Client: A tyrosine stands on one of the helices of my target, a prophage protein from Campylobacter hyointestinalis, and I have a nanobody to pair with that protein.

The target sequence is: MFVLSQNKVNSFFFDDVISFFDNNDIRNASNIIIQGKSHLTHKIDFIISKSKTQNERLIKLINTPNKDNLKATLFTFNDLEDRVYNTDNIIIFNDNQKIVTDDLLEATKQYNIKSLLWSKKEDFKDYLAA

The starting nanobody is: EVQLVESGGGLVQPGGSLRLSCAASGGFGGGTIMGWFRQAPGKEREFVAAIFPGYGRTAYADSVKGRFTISADNSKNTAYLQMNSLKPEDTAVYYCAKREGFSLPDWGQGTLVTVSS

Co-folded model of the target and the binder:
Amino acid sequence: MFVLSQNKVNSFFFDDVISFFDNNDIRNASNIIIQGKSHLTHKIDFIISKSKTQNERLIKLINTPNKDNLKATLFTFNDLEDRVYNTDNIIIFNDNQKIVTDDLLEATKQYNIKSLLWSKKEDFKDYLAA
Amino acid sequence: EVQLVESGGGLVQPGGSLRLSCAASGGFGGGTIMGWFRQAPGKEREFVAAIFPGYGRTAYADSVKGRFTISADNSKNTAYLQMNSLKPEDTAVYYCAKREGFSLPDWGQGTLVTVSS
């Protein structure tokens, strides 16, 4: 019971994104572990391979948009920085229950991270499917 | 169309220094990344260094850390690669690259660096 309840709660947003990718034929690999320059390992929620028109896309999900969760994600992408020209570093924010404040968005721009809002997923599905 | 013109390559002895320049035809915005890559004969092109001119952040391949320094002059739309303590393994054609936001990179034509006694 407790294990199933905890896993279900922890996976709702992730499962929603999986379903969206599947329903829109967005190819991906999920839950990929990459070792960074610090020798720490990082879980990337989704990787979408490059195509003729798009770089490889590394996607981290942030279900609760706040400074602490953004800082953790920034560390992950910075620790993988040697991929900077061959990848797009992407955060998908779940903005259904909490707005993504302007200071969070400005921070992502400073680190060259593409911020995508889950409430606007129809706007970015073609970018991810390409 | 973005044009990138590399210069500063040449022949140098081991332990020597060179400074590469990459002049870009356009301004450096907040999402601009300038980078240097290199390709030795028979090898794949590899990352060397990158700079985010709007924020001054830099990244380096492990093989060049402590020896190479990337910088930018936003008023001249130019990125620089200062290469010190050069080794024969640094011999390659060095390419400048520029990204605007999340587009694919634009590439320069390359400048040859040969490190040989």

Consultant: Every structure and outcome here comes from prediction, and no binding is measured. Numbering runs sequentially along each chain, without an antibody scheme. The starting nanobody, our first incumbent, has no dependable pose on the target.

Client: If we swap in Met34 to Thr, Gly35 to Glu, Tyr55 to His and Phe102 to Trp, does the binder hold on any differently?

Consultant: Yes, its predicted hold weakens. These mutations span all three binding loops, the CDRs, but neither design docks reliably, so contacts cannot explain the decline.

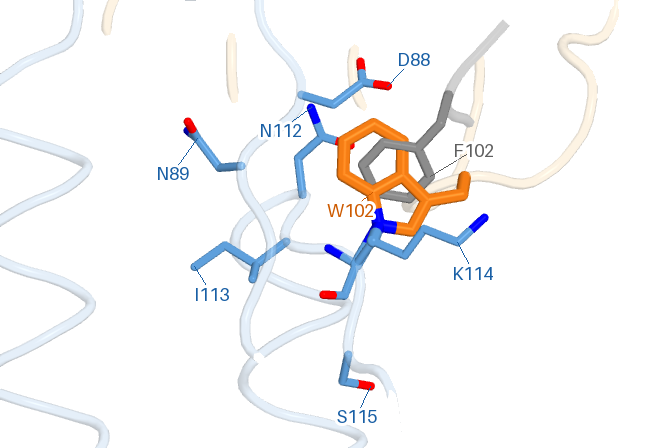
Phe102 to Trp near target Asp88, Asn112 and Lys114, with old side chains gray, new ones orange and target residues blue. Here and below, any dashes link polar atoms that lie close in one sampled model; some don't hold up in repeat predictions, and the text doesn't count them.

Client: How do Gly29 to Ser, Thr32 to Ser, Ile33 to Ala and Leu104 to Pro alter the interaction?

Consultant: The modelled interaction is diminished. CDR1 loses hydrophobic bulk and CDR3 gains a rigid proline, but with no settled pose the cause is unclear. We keep the starting design.

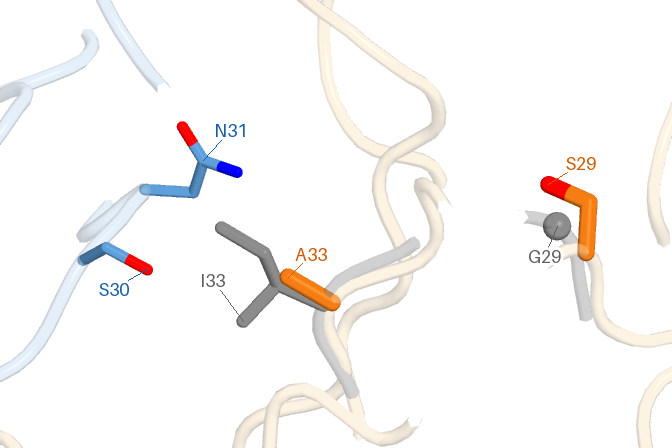
Ile33 to Ala and Gly29 to Ser with target Ser30 and Asn31, the old binder overlaid on the new pose.

Client: Any binding benefit from Ala59 to Ile, Arg99 to Lys and Pro105 to Thr?

Consultant: Yes, a predicted benefit, and this becomes the incumbent. A definite pose appears, with Ile59 of CDR2 against target Glu81. In CDR3, Lys99 lies along the target's helical Tyr85 and forms a salt bridge with its Asp88. Thr105 also touches that tyrosine and hydrogen-bonds to its backbone, which proline, lacking a donor, cannot do. The three share the credit.

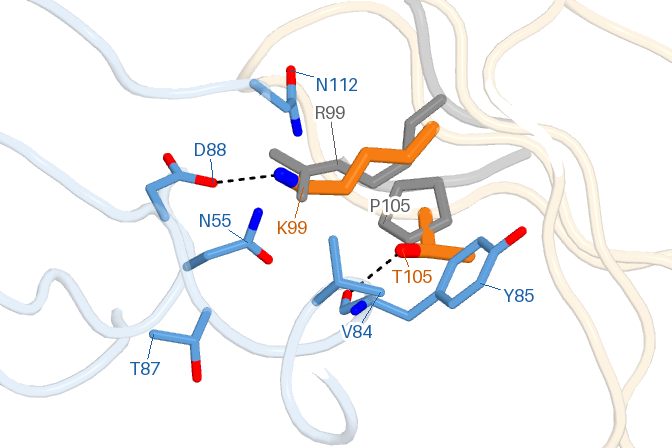
Arg99 to Lys and Pro105 to Thr near target Tyr85 and Asp88.

Client: Assuming a variant with Gly31 to Phe and Phe102 to Tyr were built, would it beat the incumbent?

Consultant: Probably not; it is predicted to fall short. The incumbent's Gly31 grazes target Asn112, and its Phe102 rests against target Asp88 and Asn112 through Lys114. An added ring and hydroxyl may not fit that arrangement together, but the pose becomes too uncertain to tell.

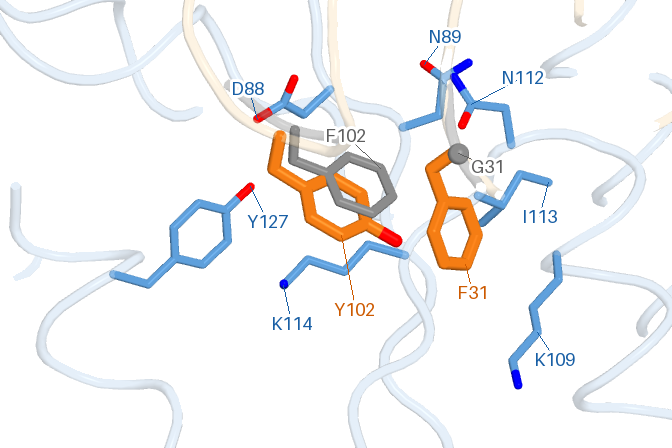
Phe102 to Tyr and Gly31 to Phe near target Asp88, Asn112 and Lys114.

Client: What are Ile33 to Val, Gly101 to Ala and Leu104 to Trp likely to do to binding?

Consultant: Likely diminish it greatly, with no reliable pose left. In the incumbent, Ile33 meets target Tyr85 and Asn112, Gly101 skims that asparagine, and Leu104 lies against the target's Thr53 to Asn55 loop. Tryptophan could be too bulky there, though it is not tested alone.

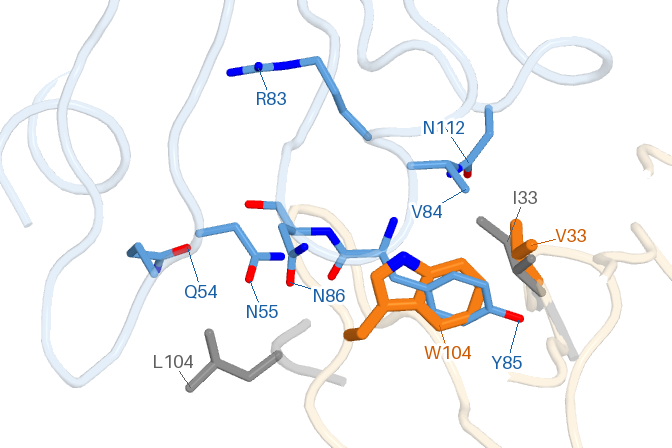
Leu104 to Trp and Ile33 to Val near target Gln54 and Tyr85, overlaid on the earlier pose.

Client: For Ile33 to Met, Phe52 to Thr and Ala97 to Asp, which way does binding move?

Consultant: Sharply downward in the prediction, and the docking turns uncertain. Ile33 and Phe52 normally touch target Asn112, while Ile33 and Ala97 touch target Tyr85. Burying an aspartate's charge beside that ring is plausibly costly.

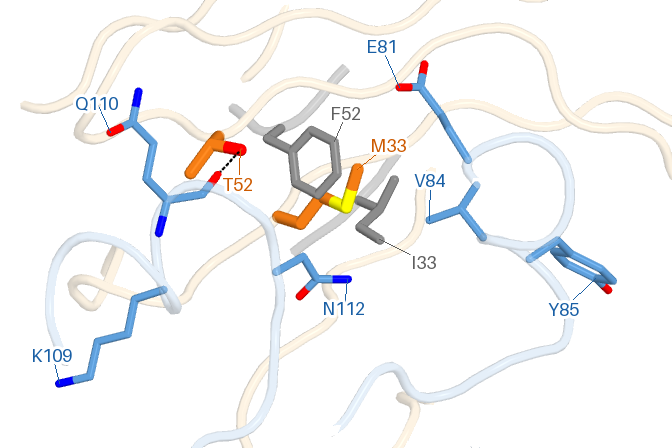
Ile33 to Met and Phe52 to Thr near target Tyr85 and Asn112.

Client: With Gly30 to Glu and Gly31 to Phe, does the binder hold on any differently?

Consultant: Not really; the predicted hold is about the same, so the incumbent stays. Both glycines offer little contact. Now Phe31 covers target Lys109 and Asn112, and Glu30 reaches that lysine but also approaches the target's negative Glu106. Repulsion may cancel the added packing.

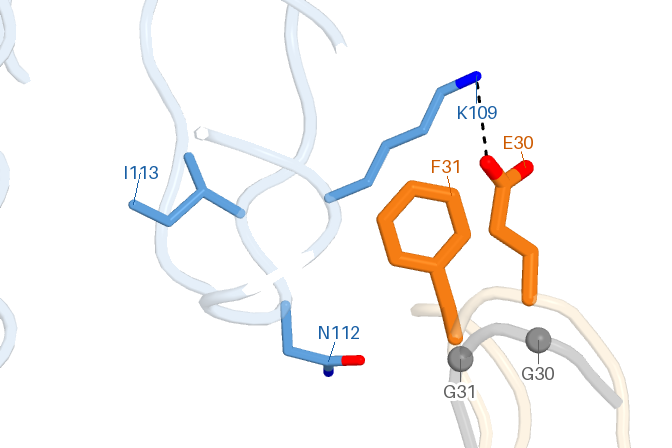
Gly31 to Phe and Gly30 to Glu beside target Lys109 and Asn112.

Client: How do Gly31 to Phe, Phe52 to Asn, Gly101 to Tyr and Phe102 to Tyr alter the interaction?

Consultant: The predicted interaction is enhanced, and all four carry forward. Tyr101 takes over the target patch that Phe102 covered and hydrogen-bonds to the backbone of target Asn89, Asn112 and Lys114. Tyr102 now lies against target Lys114 and Tyr127, its backbone bonding to target Gln54. Asn52 trades packing for a hydrogen bond to target Asn112, and Phe31 spans target Lys109, Asn112 and Lys114. Binder Tyr55 gains a bond to target Glu106, although Met34, Gly35 and Ala97 let go of target Tyr85.

Phe31 and Tyr102 fare worse as a pair on their own, so I infer that they depend on Tyr101, Asn52 or both.

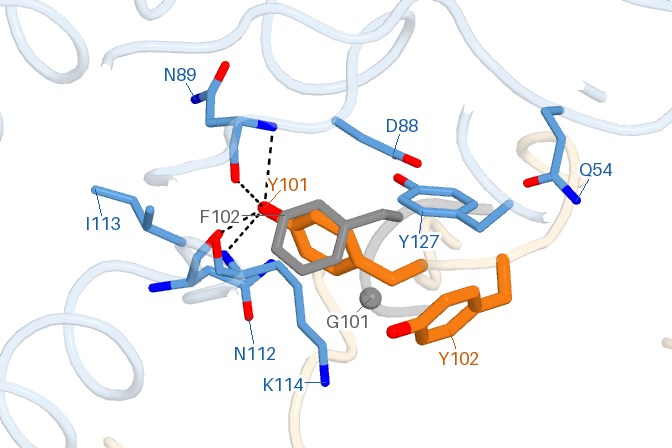
Phe102 to Tyr and Gly101 to Tyr near target Asp88, Lys114 and Tyr127, the old binder overlaid on the new pose.

Client: Any benefit from Ala50 to Leu, Ile51 to Asp, Tyr55 to His and Leu104 to Asp?

Consultant: None. They are a large predicted liability, leaving no trustworthy pose. The incumbent has little Ala50 against target Tyr85, Tyr55 along the target's Glu106 to Gln110 helix, and Leu104 on its Lys50 to Gln54 loop. Any of these could be upset. Ile51 makes no lasting contact, so a charge there might instead disturb the nanobody's fold.

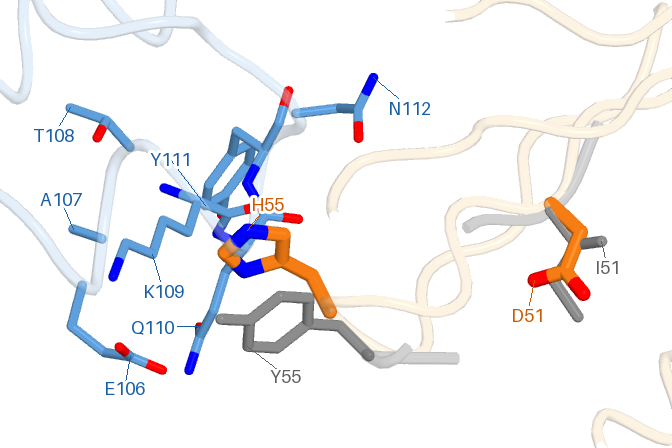
Tyr55 to His and Ile51 to Asp near target Glu106 and Gln110, overlaid on the earlier pose.

Client: Would a variant with Phe31 to Tyr and Ser103 to Ile beat the incumbent?

Consultant: Probably not; it is expected to fall far short, with no clear pose. Ser103 bonds through its backbone to target Gln54 and Asn55, and a branched side chain might distort that stretch. Alternatively, the new hydroxyl may not fit where Phe31 meets target Lys109 and Lys114.

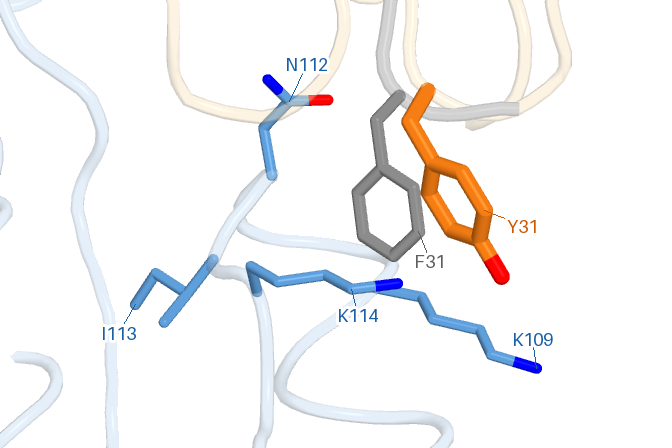
Phe31 to Tyr beside target Lys109, Asn112 and Lys114, overlaid on the earlier pose.

Client: What are Phe31 to Gly, Tyr55 to Leu and Tyr102 to Gly likely to do?

Consultant: Likely weaken binding severely, and the pose becomes indeterminate. They remove rings that lie against target Lys109, Lys114 and Tyr127, along with the hydroxyl available to target Glu106. Lysine's long carbon chain is a good packing surface, and glycine offers it almost nothing.

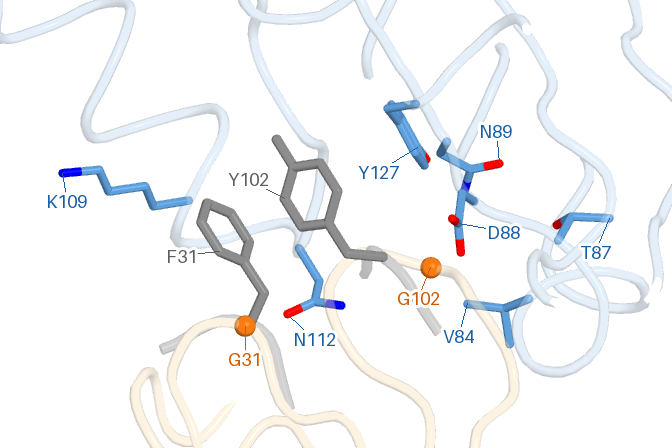
Tyr102 to Gly and Phe31 to Gly near target Lys109 and Tyr127, overlaid on the earlier pose.

Client: For Gly30 to Glu and Leu104 to Thr, which way does binding move?

Consultant: Upward in the prediction, giving a new incumbent. Where glycine has no steady contact, Glu30 forms a salt bridge with target Lys109, a pairing absent from the earlier glutamate variant. Thr104 keeps target Thr53 and Gln54 but gives up leucine's reach to target Lys50 and Lys52, and a backbone bond. Binder Tyr102 gains a bond to target Asp88, while Tyr55 and Tyr101 shed some contacts. The salt bridge is a plausible but unproven source of the gain.

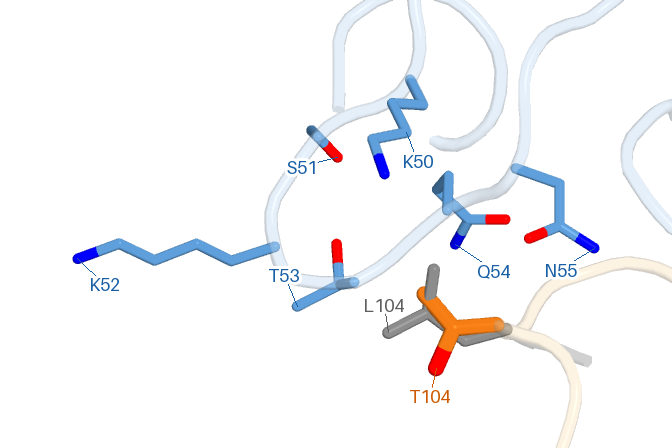
Leu104 to Thr beside target Lys50 through Asn55.

Client: With Tyr55 to Lys and Tyr102 to Trp, does the binder hold on any differently?

Consultant: Yes, the modelled hold is far weaker and the placement unreliable. Tyr55 rests on target Lys109 and Gln110, where another lysine could be repelled. Tryptophan may overfill the space Tyr102 occupies by target Lys114 and Tyr127.

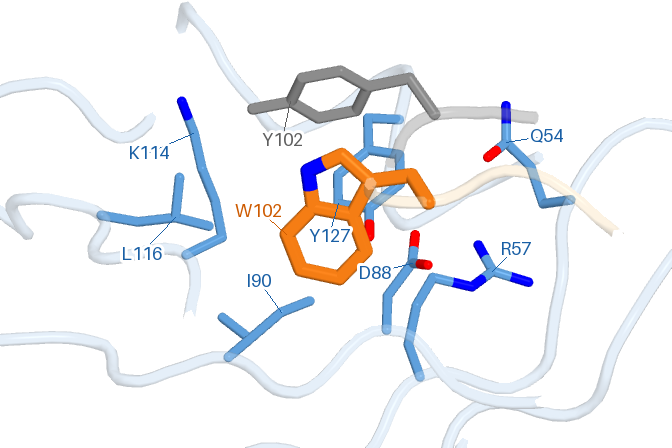
Tyr102 to Trp near target Lys114 and Tyr127, overlaid on the earlier pose.

Client: How do Phe31 to Gly, Tyr101 to Leu and Tyr102 to Phe alter the interaction?

Consultant: The predicted interaction is greatly diminished, without a dependable pose. Leucine cannot reproduce Tyr101's hydrogen bonds to the backbone of target Asn89 and Asn112. Binder position 31 also loses its packing and 102 its hydroxyl, so the blame cannot be separated.

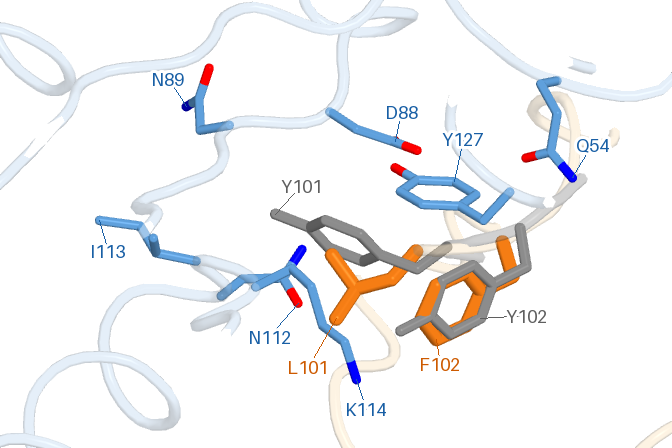
Tyr102 to Phe and Tyr101 to Leu near target Asn89, Asn112 and Tyr127.

Client: Any benefit from Phe31 to Leu, Ile33 to Val and Thr104 to Leu?

Consultant: Yes, a predicted benefit, and it replaces the incumbent. Leu31 meets target Lys109, Asn112 and Lys114 as phenylalanine does, though without the backbone bond, so a ring seems unnecessary. Val33 withdraws from target Tyr85 and only brushes its Asn112. Leu104 recovers the wider loop contact and the backbone bond with target Thr53, hinting that the earlier gain owes more to Glu30 than to threonine. Binder Tyr55 regains target Glu106, while Tyr102 loses its bond to target Asp88.

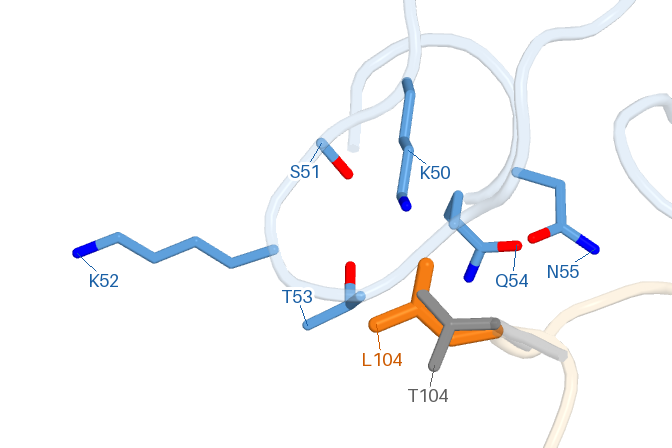
Thr104 to Leu beside target Lys50, Lys52, Thr53 and Gln54.

Client: Would a variant with Glu30 to Leu, Leu31 to Pro and Ala97 to Lys beat the incumbent?

Consultant: Probably not; it is predicted to fall far short, with no settled pose. Leucine cannot keep Glu30's salt bridge to target Lys109, and proline may bend CDR1 away from where Leu31 sits. Ala97 has no steady contact by now, so lysine's effect there is unexplained.

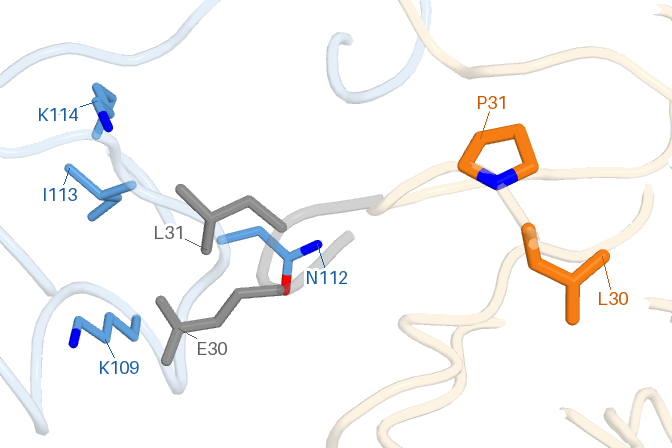
Leu31 to Pro and Glu30 to Leu near target Lys109 and Asn112, overlaid on the earlier pose.

Client: Which design is best overall?

Consultant: The incumbent that brings in Leu31 and Val33 and restores Leu104. It has a well-defined modelled interface and is predicted to bind far better than the start.

Its sequence is: EVQLVESGGGLVQPGGSLRLSCAASGGFGELTVMGWFRQAPGKEREFVAAINPGYGRTIYADSVKGRFTISADNSKNTAYLQMNSLKPEDTAVYYCAKKEYYSLTDWGQGTLVTVSS

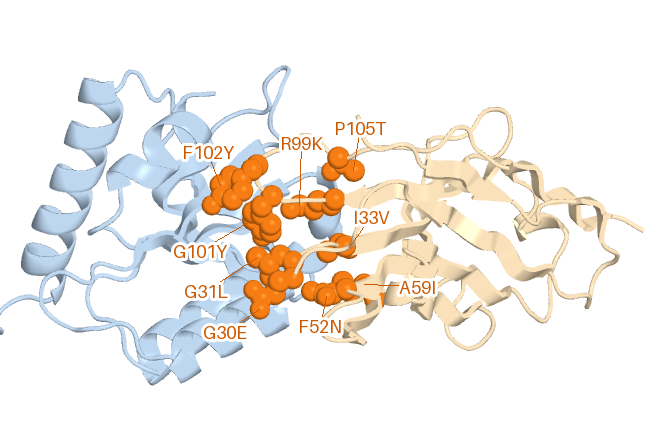
The final complex, target pale blue and binder pale orange, with side chains that differ from the start as orange spheres.

Client: What does this target want from a binder?

Consultant: The predictions favor surrounding target Tyr85 with framework Phe37 and Phe47, a small Ala50, and Lys99 and Thr105. They favor opposite charges pairing binder Lys99 with target Asp88, binder Arg57 with target Glu81, and binder Glu30 with target Lys109, despite the nearby Glu106.

The target's Asn112 and Lys114 region suits a hydrophobic residue at binder position 31, a polar Asn52, and Tyr101, which both packs and bonds to backbone. Binder tyrosines at 55 and 102 cover the target's Glu106 helix and Tyr127, while Ser103 and Leu104 make backbone bonds to its Thr53 to Asn55 loop.

The predictions disfavor variants that strip those tyrosines, return position 31 to glycine or make it proline, put tryptophan at 102 or 104, or add charge at 51, 97 or 104. Every mutation comes in a group, so these preferences are inferences from combinations.